The binder covered a largely helical surface of ribose 1,5-bisphosphate phosphokinase PhnN, where small nonpolar patches lay among polar and charged side chains. The structures and outcomes described here are all model predictions, and experiments might show otherwise.

Target sequence: MTGRLIYLMGPSGSGKDSLLQAAREPLALRGCRIVRRVITRSAEAVGEDAQAVTPAQFDTLERASAFAMSWRANGLCYGIPVQIDEWLAQGYDVLVNGSRGYLAQARRRYPDLLAVLLGVQPEVLRQRLLARGRESPEEIEARLARNAEFAAGLEGPLFQLDNSGELDDTVRALLAWLGGDRACA

Starting design, a 66-residue minibinder: METVRERLEREFRKKLRKIYREAIAAGDPDKIIEFFKSAFIAIQMADSRESRKIKIEILYEILNEN

Modelled complex:
């Protein structure tokens, strides 16, 4: 009856934006909607299709109870439209591009949410970062160390989704997991 | 019994009305402008014609109150 909330997390470099772009249509065909976030960054922000707002607009929207979830990270504000509650009630699954730091609060509002951690094996990620050539070897090792710590503080049930291979394989794994093989009630 | 949509609409109307009345009471045109900008964003966030229409009607109701 009520749909499921999928709370997707992943460190920088895990390919989260690419996964969401590739998975949008397959998820929609399966009755799963990726919610558009509201963010206090430039409308020209690259990668994510988000509603850009000013900090003052964000505060007003928050006071108007326009968000089901909202948080601050990296000097920005993030809001998930309260529309997801209507979608869930209608039986749609909803995928949220979420924050690791907000997961505990999200679970208080949505106790049955399905937490998903997108990851890349360290050696694969190292080779991808070296190939891009944007970071020194020292910066790459620091990023790998931070990514290794990303999951360490997460509590509760967690599905780890591997994005080390082809993007299409990751999309298929996500869809298979959502197909209900997780549990027998 | 109140549906989720009806609850969300009721809360939006209640909160938006309070914010509007505060902006008017402040007598500051910039706060009124900010209210309108924020209200239009909330309308744009609606994902269906029906939801968007309802939010527009709520804004109209608020603007036509005393």
């Amino acid at each position: 009856m009520t749909g499921r909330l999928i709370y997707l997390m992943g460190p920088s470099g895990s390919g989260k934006d690419s996964l969401l772009q590739a998975a949008r249509e397959p998820l929609a065909l399966r009755g799963c909607r990726i919610v558009r976030r509201v963010i206090t960054r430039s409308a020209e922000a690259v990668g994510e299709d988000a509603q850009a707002v000013t900090p003052a607009q964000f505060d007003t929207l928050e006071r108007a109870s326009a968000f089901a979830m909202s948080w601050r990270a990296n000097g920005l504000c993030y809001g998930i439209p309260v529309q997801i509650d209507e979608w869930l009630a209608q039986g749609y699954d909803v995928l949220v591009n979420g924050s690791r730091g907000y997961l505990a609060q999200a679970r208080r509002r949505y106790p049955d949410l399905l937490a998903v951690l997108l990851g890349v094996q360290p050696e694969v990620l190292r080779q991808r970062l070296l190939a891009r050539g944007r970071e020194s070897p020292e910066e790459i090792e620091a990023r790998l160390a931070r990514n290794a710590e990303f999951a360490a503080g997460l509590e509760g049930p967690l599905f780890q989704l591997d994005n080390s291979g082809e993007l299409d394989d990751t999309v298929r794994a996500l869809l298979a997991w959502l197909g209900g093989d997780r549990a027998c009630a | 019994m109140e549906t989720v949509r009806e609850r969300l609409e009721r809360e939006f109307r209640k909160k938006l009305r309070k914010i509007y009345r505060e902006a008017i009471a402040a007598g500051d045109p910039d706060k009124i402008i900010e209210f309108f900008k924020s209200a239009f964003i909330a309308i744009q966030m609606a994902d269906s014609r029906e939801s968007r229409k309802i939010k527009i009607e709520i804004l109209y109701e608020i603007l036509n109150e005393n």

The binder's first helix ran from target Asp85, Glu86 and Val82 across to Ala64 and Arg63. Its second helix lay over target Ala56, Gln57, Thr60, Leu61 and Pro81, and the following loop reached Arg33 and Trp87. Each variant was made from the reference, meaning the best design up to that point, and compared with it.

## Variant 1: positions 4, 15 and 42

Changing Val4 to Lys, Lys15 to His and Ala42 to Met gave a much poorer predicted binder. In the reference, Val4 rested on target Asp85 and Ala89, Lys15 lay against Ala64 and hydrogen-bonded to Ser65, and Ala42 grazed Leu61. The variant could not be placed reliably on the target, so no single substitution could be blamed.

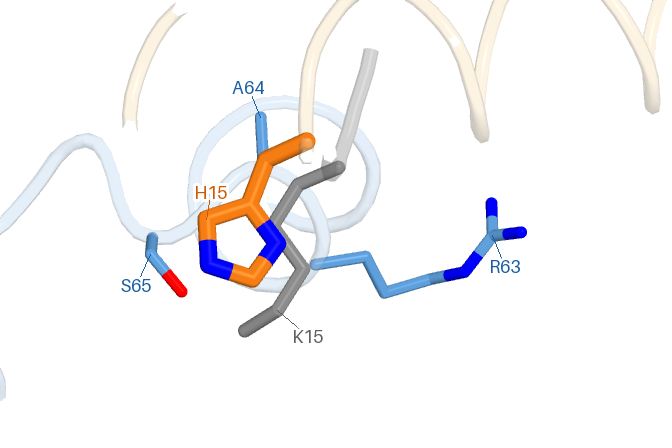
Binder Lys15 to His near target Arg63, Ala64 and Ser65, with the old side chain gray, the new one orange and target residues blue. In every panel, a dashed line is a polar contact in that particular model; the text counts only contacts that most of the models share.

## Variant 2: position 16

Leu16 to Tyr was predicted to weaken binding severely. The leucine had only brushed target Ala64, yet replacing it left the binding mode uncertain. The larger ring may have crowded the interface or disturbed the binder's own helix packing.

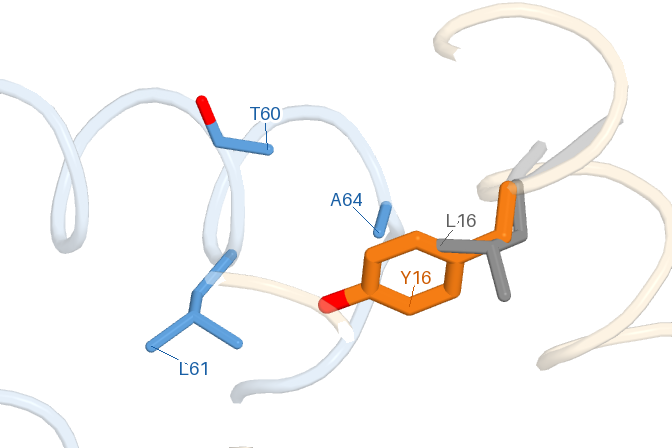
Binder Leu16 to Tyr, overlaid on the reference pose beside target Thr60, Leu61 and Ala64.

## Variant 3: position 34

Glu34 to Asn was predicted to strengthen binding. Like the glutamate, this second-helix asparagine sat against target Ala56 and hydrogen-bonded to the backbone of Gln57, but it added a hydrogen bond to Thr60. A shorter, neutral amide that can both donate and accept hydrogen bonds probably suited this uncharged spot better. This variant became the reference.

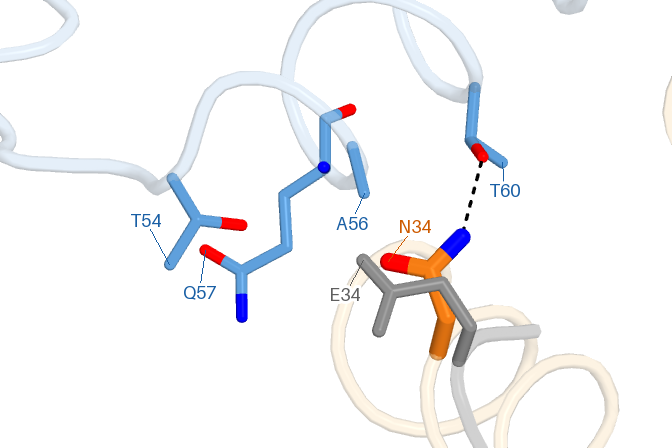
Binder Glu34 to Asn among target Thr54, Ala56, Gln57 and Thr60.

## Variant 4: positions 23, 34 and 45

Together, Ala23 to Val, Asn34 to Glu and Met45 to Leu left predicted binding about level. Position 23 stayed clear of the target, while the restored glutamate lost both hydrogen bonds and merely skimmed target Thr54 and Gln57. Where Met45 had packed against Pro81, leucine also reached Val38 and Gln51, and its backbone hydrogen-bonded to Gln83. A gain at 45 may have offset a loss at 34, but the reference stood.

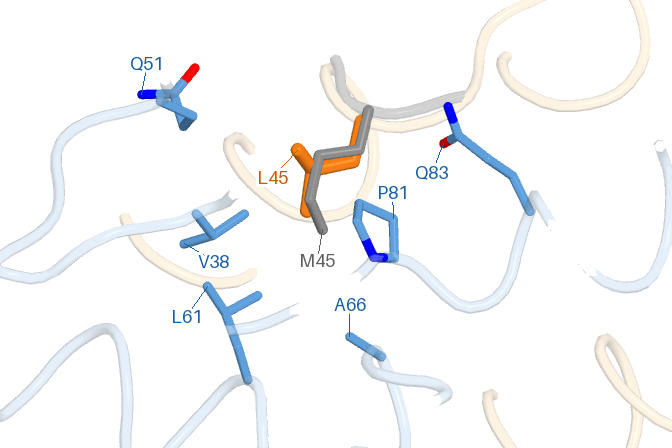
Binder Met45 to Leu with target Val38, Gln51, Leu61, Ala66, Pro81 and Gln83.

## Variant 5: positions 8, 19 and 22

The variant carrying Leu8 to Glu, Ile19 to Val and Glu22 to Gln underperformed in silico. Along the first helix, Leu8 had covered target Val82 and Glu86, Ile19 had nestled against Thr60, Arg63 and Ala64, and Glu22 had formed a salt bridge with Arg63. None of the replacements held a lasting contact. The binder shifted, also losing Arg5's packing on target Glu86 and Lys15's bond to Ser65. An acid near Glu86, a smaller nonpolar group and a missing charge could each have contributed.

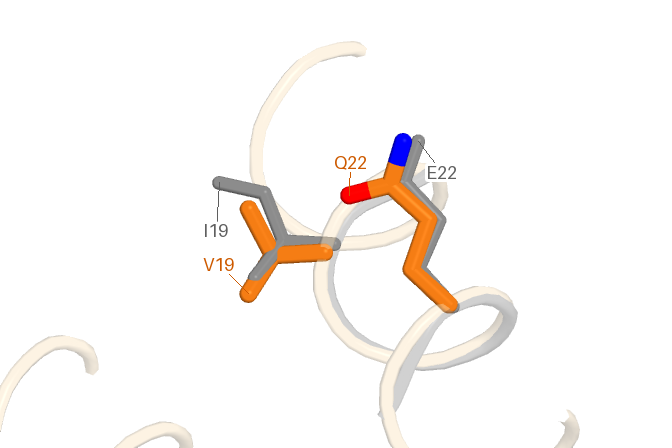
Binder Ile19 to Val and Glu22 to Gln, with the old binder overlaid on the new pose and no target residue near enough to draw.

## Variant 6: positions 7, 42 and 45

Arg7 to Gln, Ala42 to Gly and Met45 to Ile were together predicted to diminish binding sharply. Arg7 had paired with target Asp85, although it also lay near the like-charged Arg109. No dependable complex emerged to show what became of Ala42's light touch on Leu61 or Met45's packing on Pro81. Besides removing a salt bridge, the substitutions may have destabilized the second helix, since glycine and beta-branched isoleucine favor helices less than the residues they replaced.

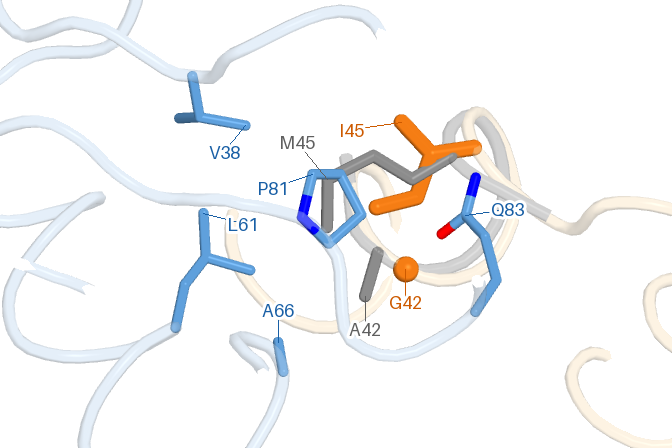
Binder Met45 to Ile and Ala42 to Gly, overlaid on the reference pose near target Val38, Leu61, Ala66, Pro81 and Gln83.

## Variant 7: positions 5, 22 and 34

A far poorer predicted binder resulted from Arg5 to Gln, Glu22 to Asn and Asn34 to Thr. The salt bridges from Arg5 to target Glu86 and from Glu22 to Arg63 disappeared, as did Asn34's hydrogen bonds. The binder adopted a different pose in which none of the new residues engaged the target consistently. Losing several polar anchors at once plausibly cost it its orientation.

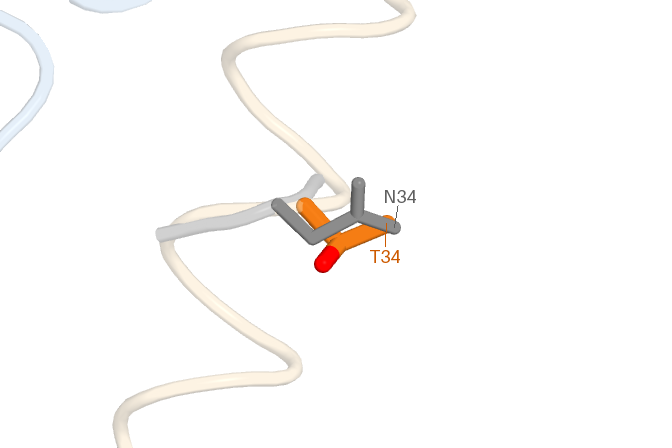
Binder Asn34 to Thr, with the old binder overlaid on the new pose and no target residue within drawing range.

## Variant 8: position 37

Lys37 to Glu made little difference to predicted binding. The lysine had hardly met target Gln57, whereas the glutamate hydrogen-bonded to it. An exposed hydrogen bond competes with water, which may explain why this one brought no clear benefit. The substitution was not kept.

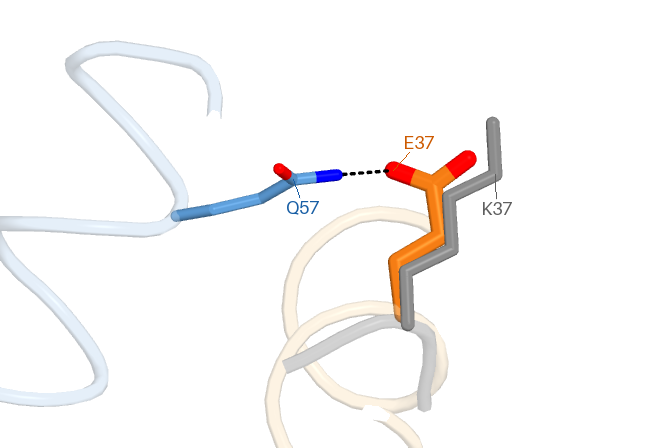
Binder Lys37 to Glu beside target Gln57.

## Variant 9: positions 34, 41 and 45

With Asn34 to Arg, Ile41 to Met and Met45 to Leu, the design underperformed badly in silico. Its placement was too uncertain to assign contacts. Arginine was probably too long to reproduce Asn34's bonds, and flexible methionine may have fitted less well where Ile41 had met target Gln51, Val53 and Gln57. Leu45 had been accommodated in variant 4, so suspicion fell mainly on the other two.

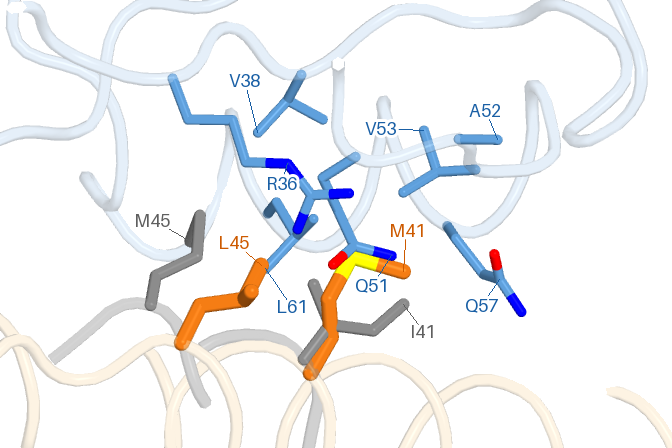
Binder Ile41 to Met and Met45 to Leu, overlaid on the reference pose with target Arg36, Val38, Gln51, Ala52, Val53, Gln57 and Leu61.

## Variant 10: position 15

Predicted binding was essentially unchanged by Lys15 to Arg. Arginine preserved the contact with target Ala64 and the hydrogen bond to Ser65, and spread further over Arg63 and Ser65. The two long, basic side chains seemed interchangeable here, and lysine stayed in the reference.

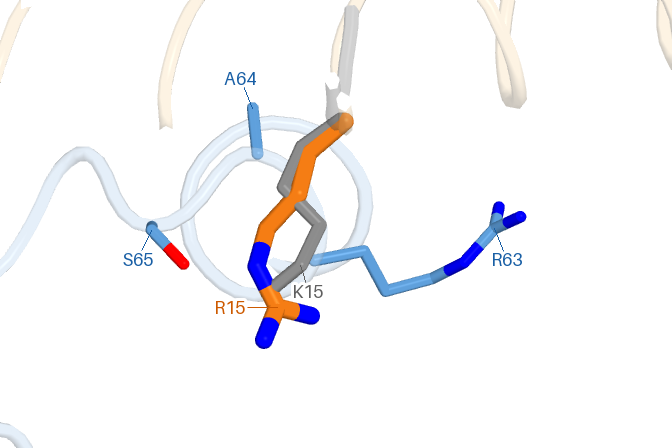
Binder Lys15 to Arg against target Arg63, Ala64 and Ser65.

## Variant 11: position 18

Lys18 to Glu was roughly neutral in silico and was not carried forward. Neither residue made a persistent contact with the target. Binder Lys15 did lose its hydrogen bond to target Ser65, suggesting that this bond contributed little.

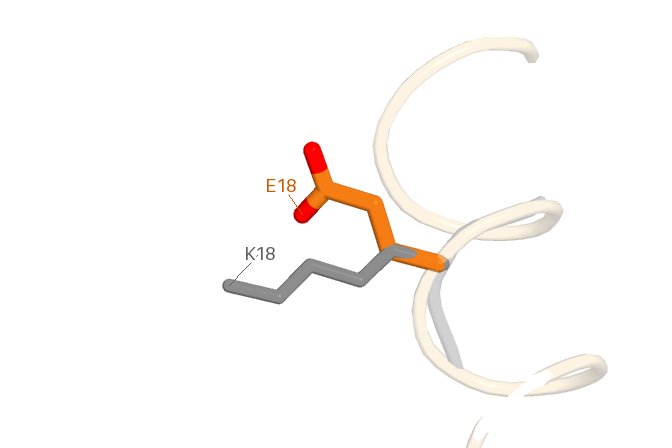
Binder Lys18 to Glu, with no target residue close enough to show.

## Variant 12: positions 19, 22 and 47

Combining Ile19 to Trp, Glu22 to His and Asp47 to Glu was predicted to weaken binding greatly. The complex could not be modelled with confidence. Tryptophan may have been too bulky for Ile19's seat on target Thr60, Arg63 and Ala64, and histidine lacked the negative charge that had paired with Arg63. In the loop, Asp47 had formed a salt bridge with target Arg33 and a hydrogen bond with Trp87, a geometry that a longer acid might have upset.

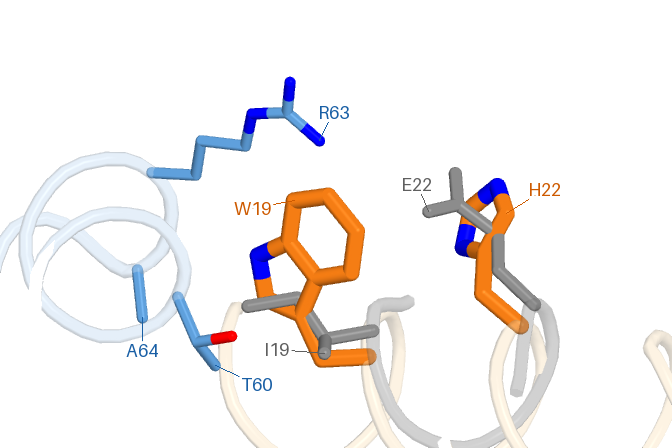
Binder Ile19 to Trp and Glu22 to His with target Thr60, Arg63 and Ala64.

## Variant 13: positions 4, 42 and 47

Val4 to Lys, Ala42 to Phe and Asp47 to Ile produced a much poorer predicted binder. Lys4 gave up valine's packing on target Asp85, Glu86 and Ala89, and binder Arg5 and Leu8 no longer packed against Glu86 and Val82, respectively. Phe42 gained contact with target Leu61, Ala66 and Gln83. Ile47 lay against Gln83, Glu86 and Trp87, but could not make aspartate's salt bridge or hydrogen bond. The added nonpolar contact apparently did not repay these losses.

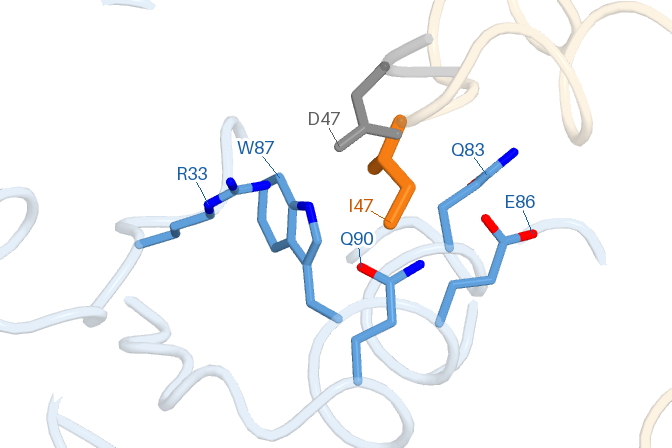
Binder Asp47 to Ile among target Arg33, Gln83, Glu86, Trp87 and Gln90.

## Variant 14: position 8

Leu8 to Ile had no appreciable effect on predicted binding. Both isomers covered target Val82 and Glu86, so this site seemed indifferent to where the side chain branched. The reference retained leucine.

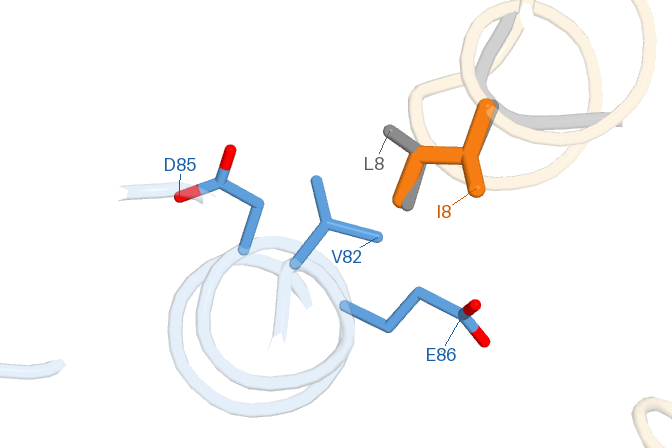
Binder Leu8 to Ile beside target Val82, Asp85 and Glu86.

## Variant 15: positions 8, 15 and 45

Leu8 to Ile, Lys15 to Gly and Met45 to Leu were jointly predicted to boost binding. Ile8 again covered target Val82 and Glu86. Gly15 only grazed Arg63 and Ala64, giving up the bond to Ser65, while Leu45 added Val38 to its contact with Pro81. Binder Ile41 lost touch with target Gln51. Since Ile8 alone had been neutral, a better fit at 45 or less bulk at 15 seemed the likelier explanation, but neither was tested alone. All three substitutions were kept.

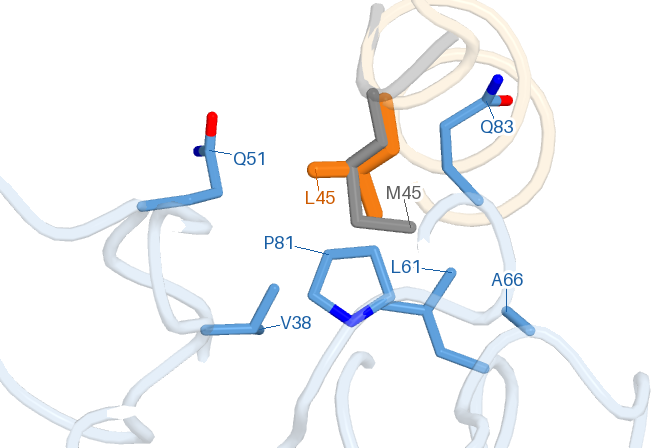
Binder Met45 to Leu surrounded by target Val38, Gln51, Leu61, Ala66, Pro81 and Gln83.

## The resulting design

Variant 15 was the best overall and a far better predicted binder than the starting design. It carried Leu8 to Ile, Lys15 to Gly, Glu34 to Asn and Met45 to Leu, and its interface was modelled with confidence.

Final sequence: METVRERIEREFRKGLRKIYREAIAAGDPDKIINFFKSAFIAIQLADSRESRKIKIEILYEILNEN

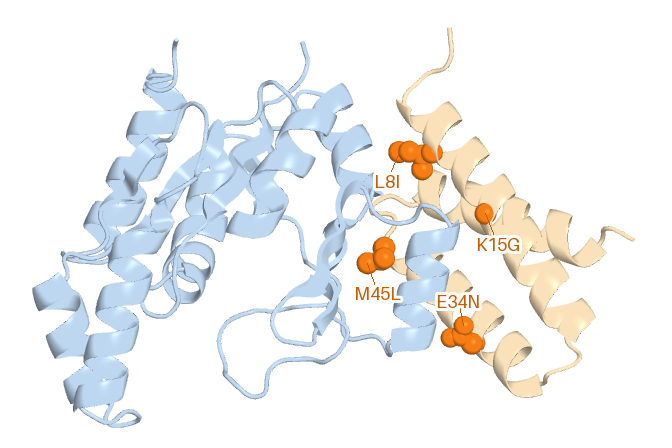
The final complex, with the target pale blue, the binder pale orange and side chains that differ from the start as orange spheres.

## What this target wants

The predictions favored medium-sized nonpolar side chains over the target's nonpolar patches. On the binder's first helix, these were Val4 against target Ala89, leucine or isoleucine at 8 against Val82, and Ile19 against Thr60, Arg63 and Ala64, with Phe12 also resting on Ala64. On the second helix, Ile41 covered target Val53 and Leu61, and Leu45 covered Val38 and Pro81.

The favored designs also matched the surrounding charges, pairing binder Arg5 with target Glu86, Arg7 with Asp85, Glu22 with Arg63, and Asp47 with Arg33. The clearest single preference was for Asn34, a short neutral amide bonding to target Thr60 and the Gln57 backbone, with binder Ser38 also lying against Thr60. Binder positions 18 and 37 tolerated charge reversal, and position 15 did not need its hydrogen bond.

The predictions argued against tyrosine at binder position 16. They also disfavored variants that removed salt bridges, put a charge at 4 or 8, resized Ile19 or replaced Ala42, although those substitutions came only in combinations and their individual costs remained uncertain.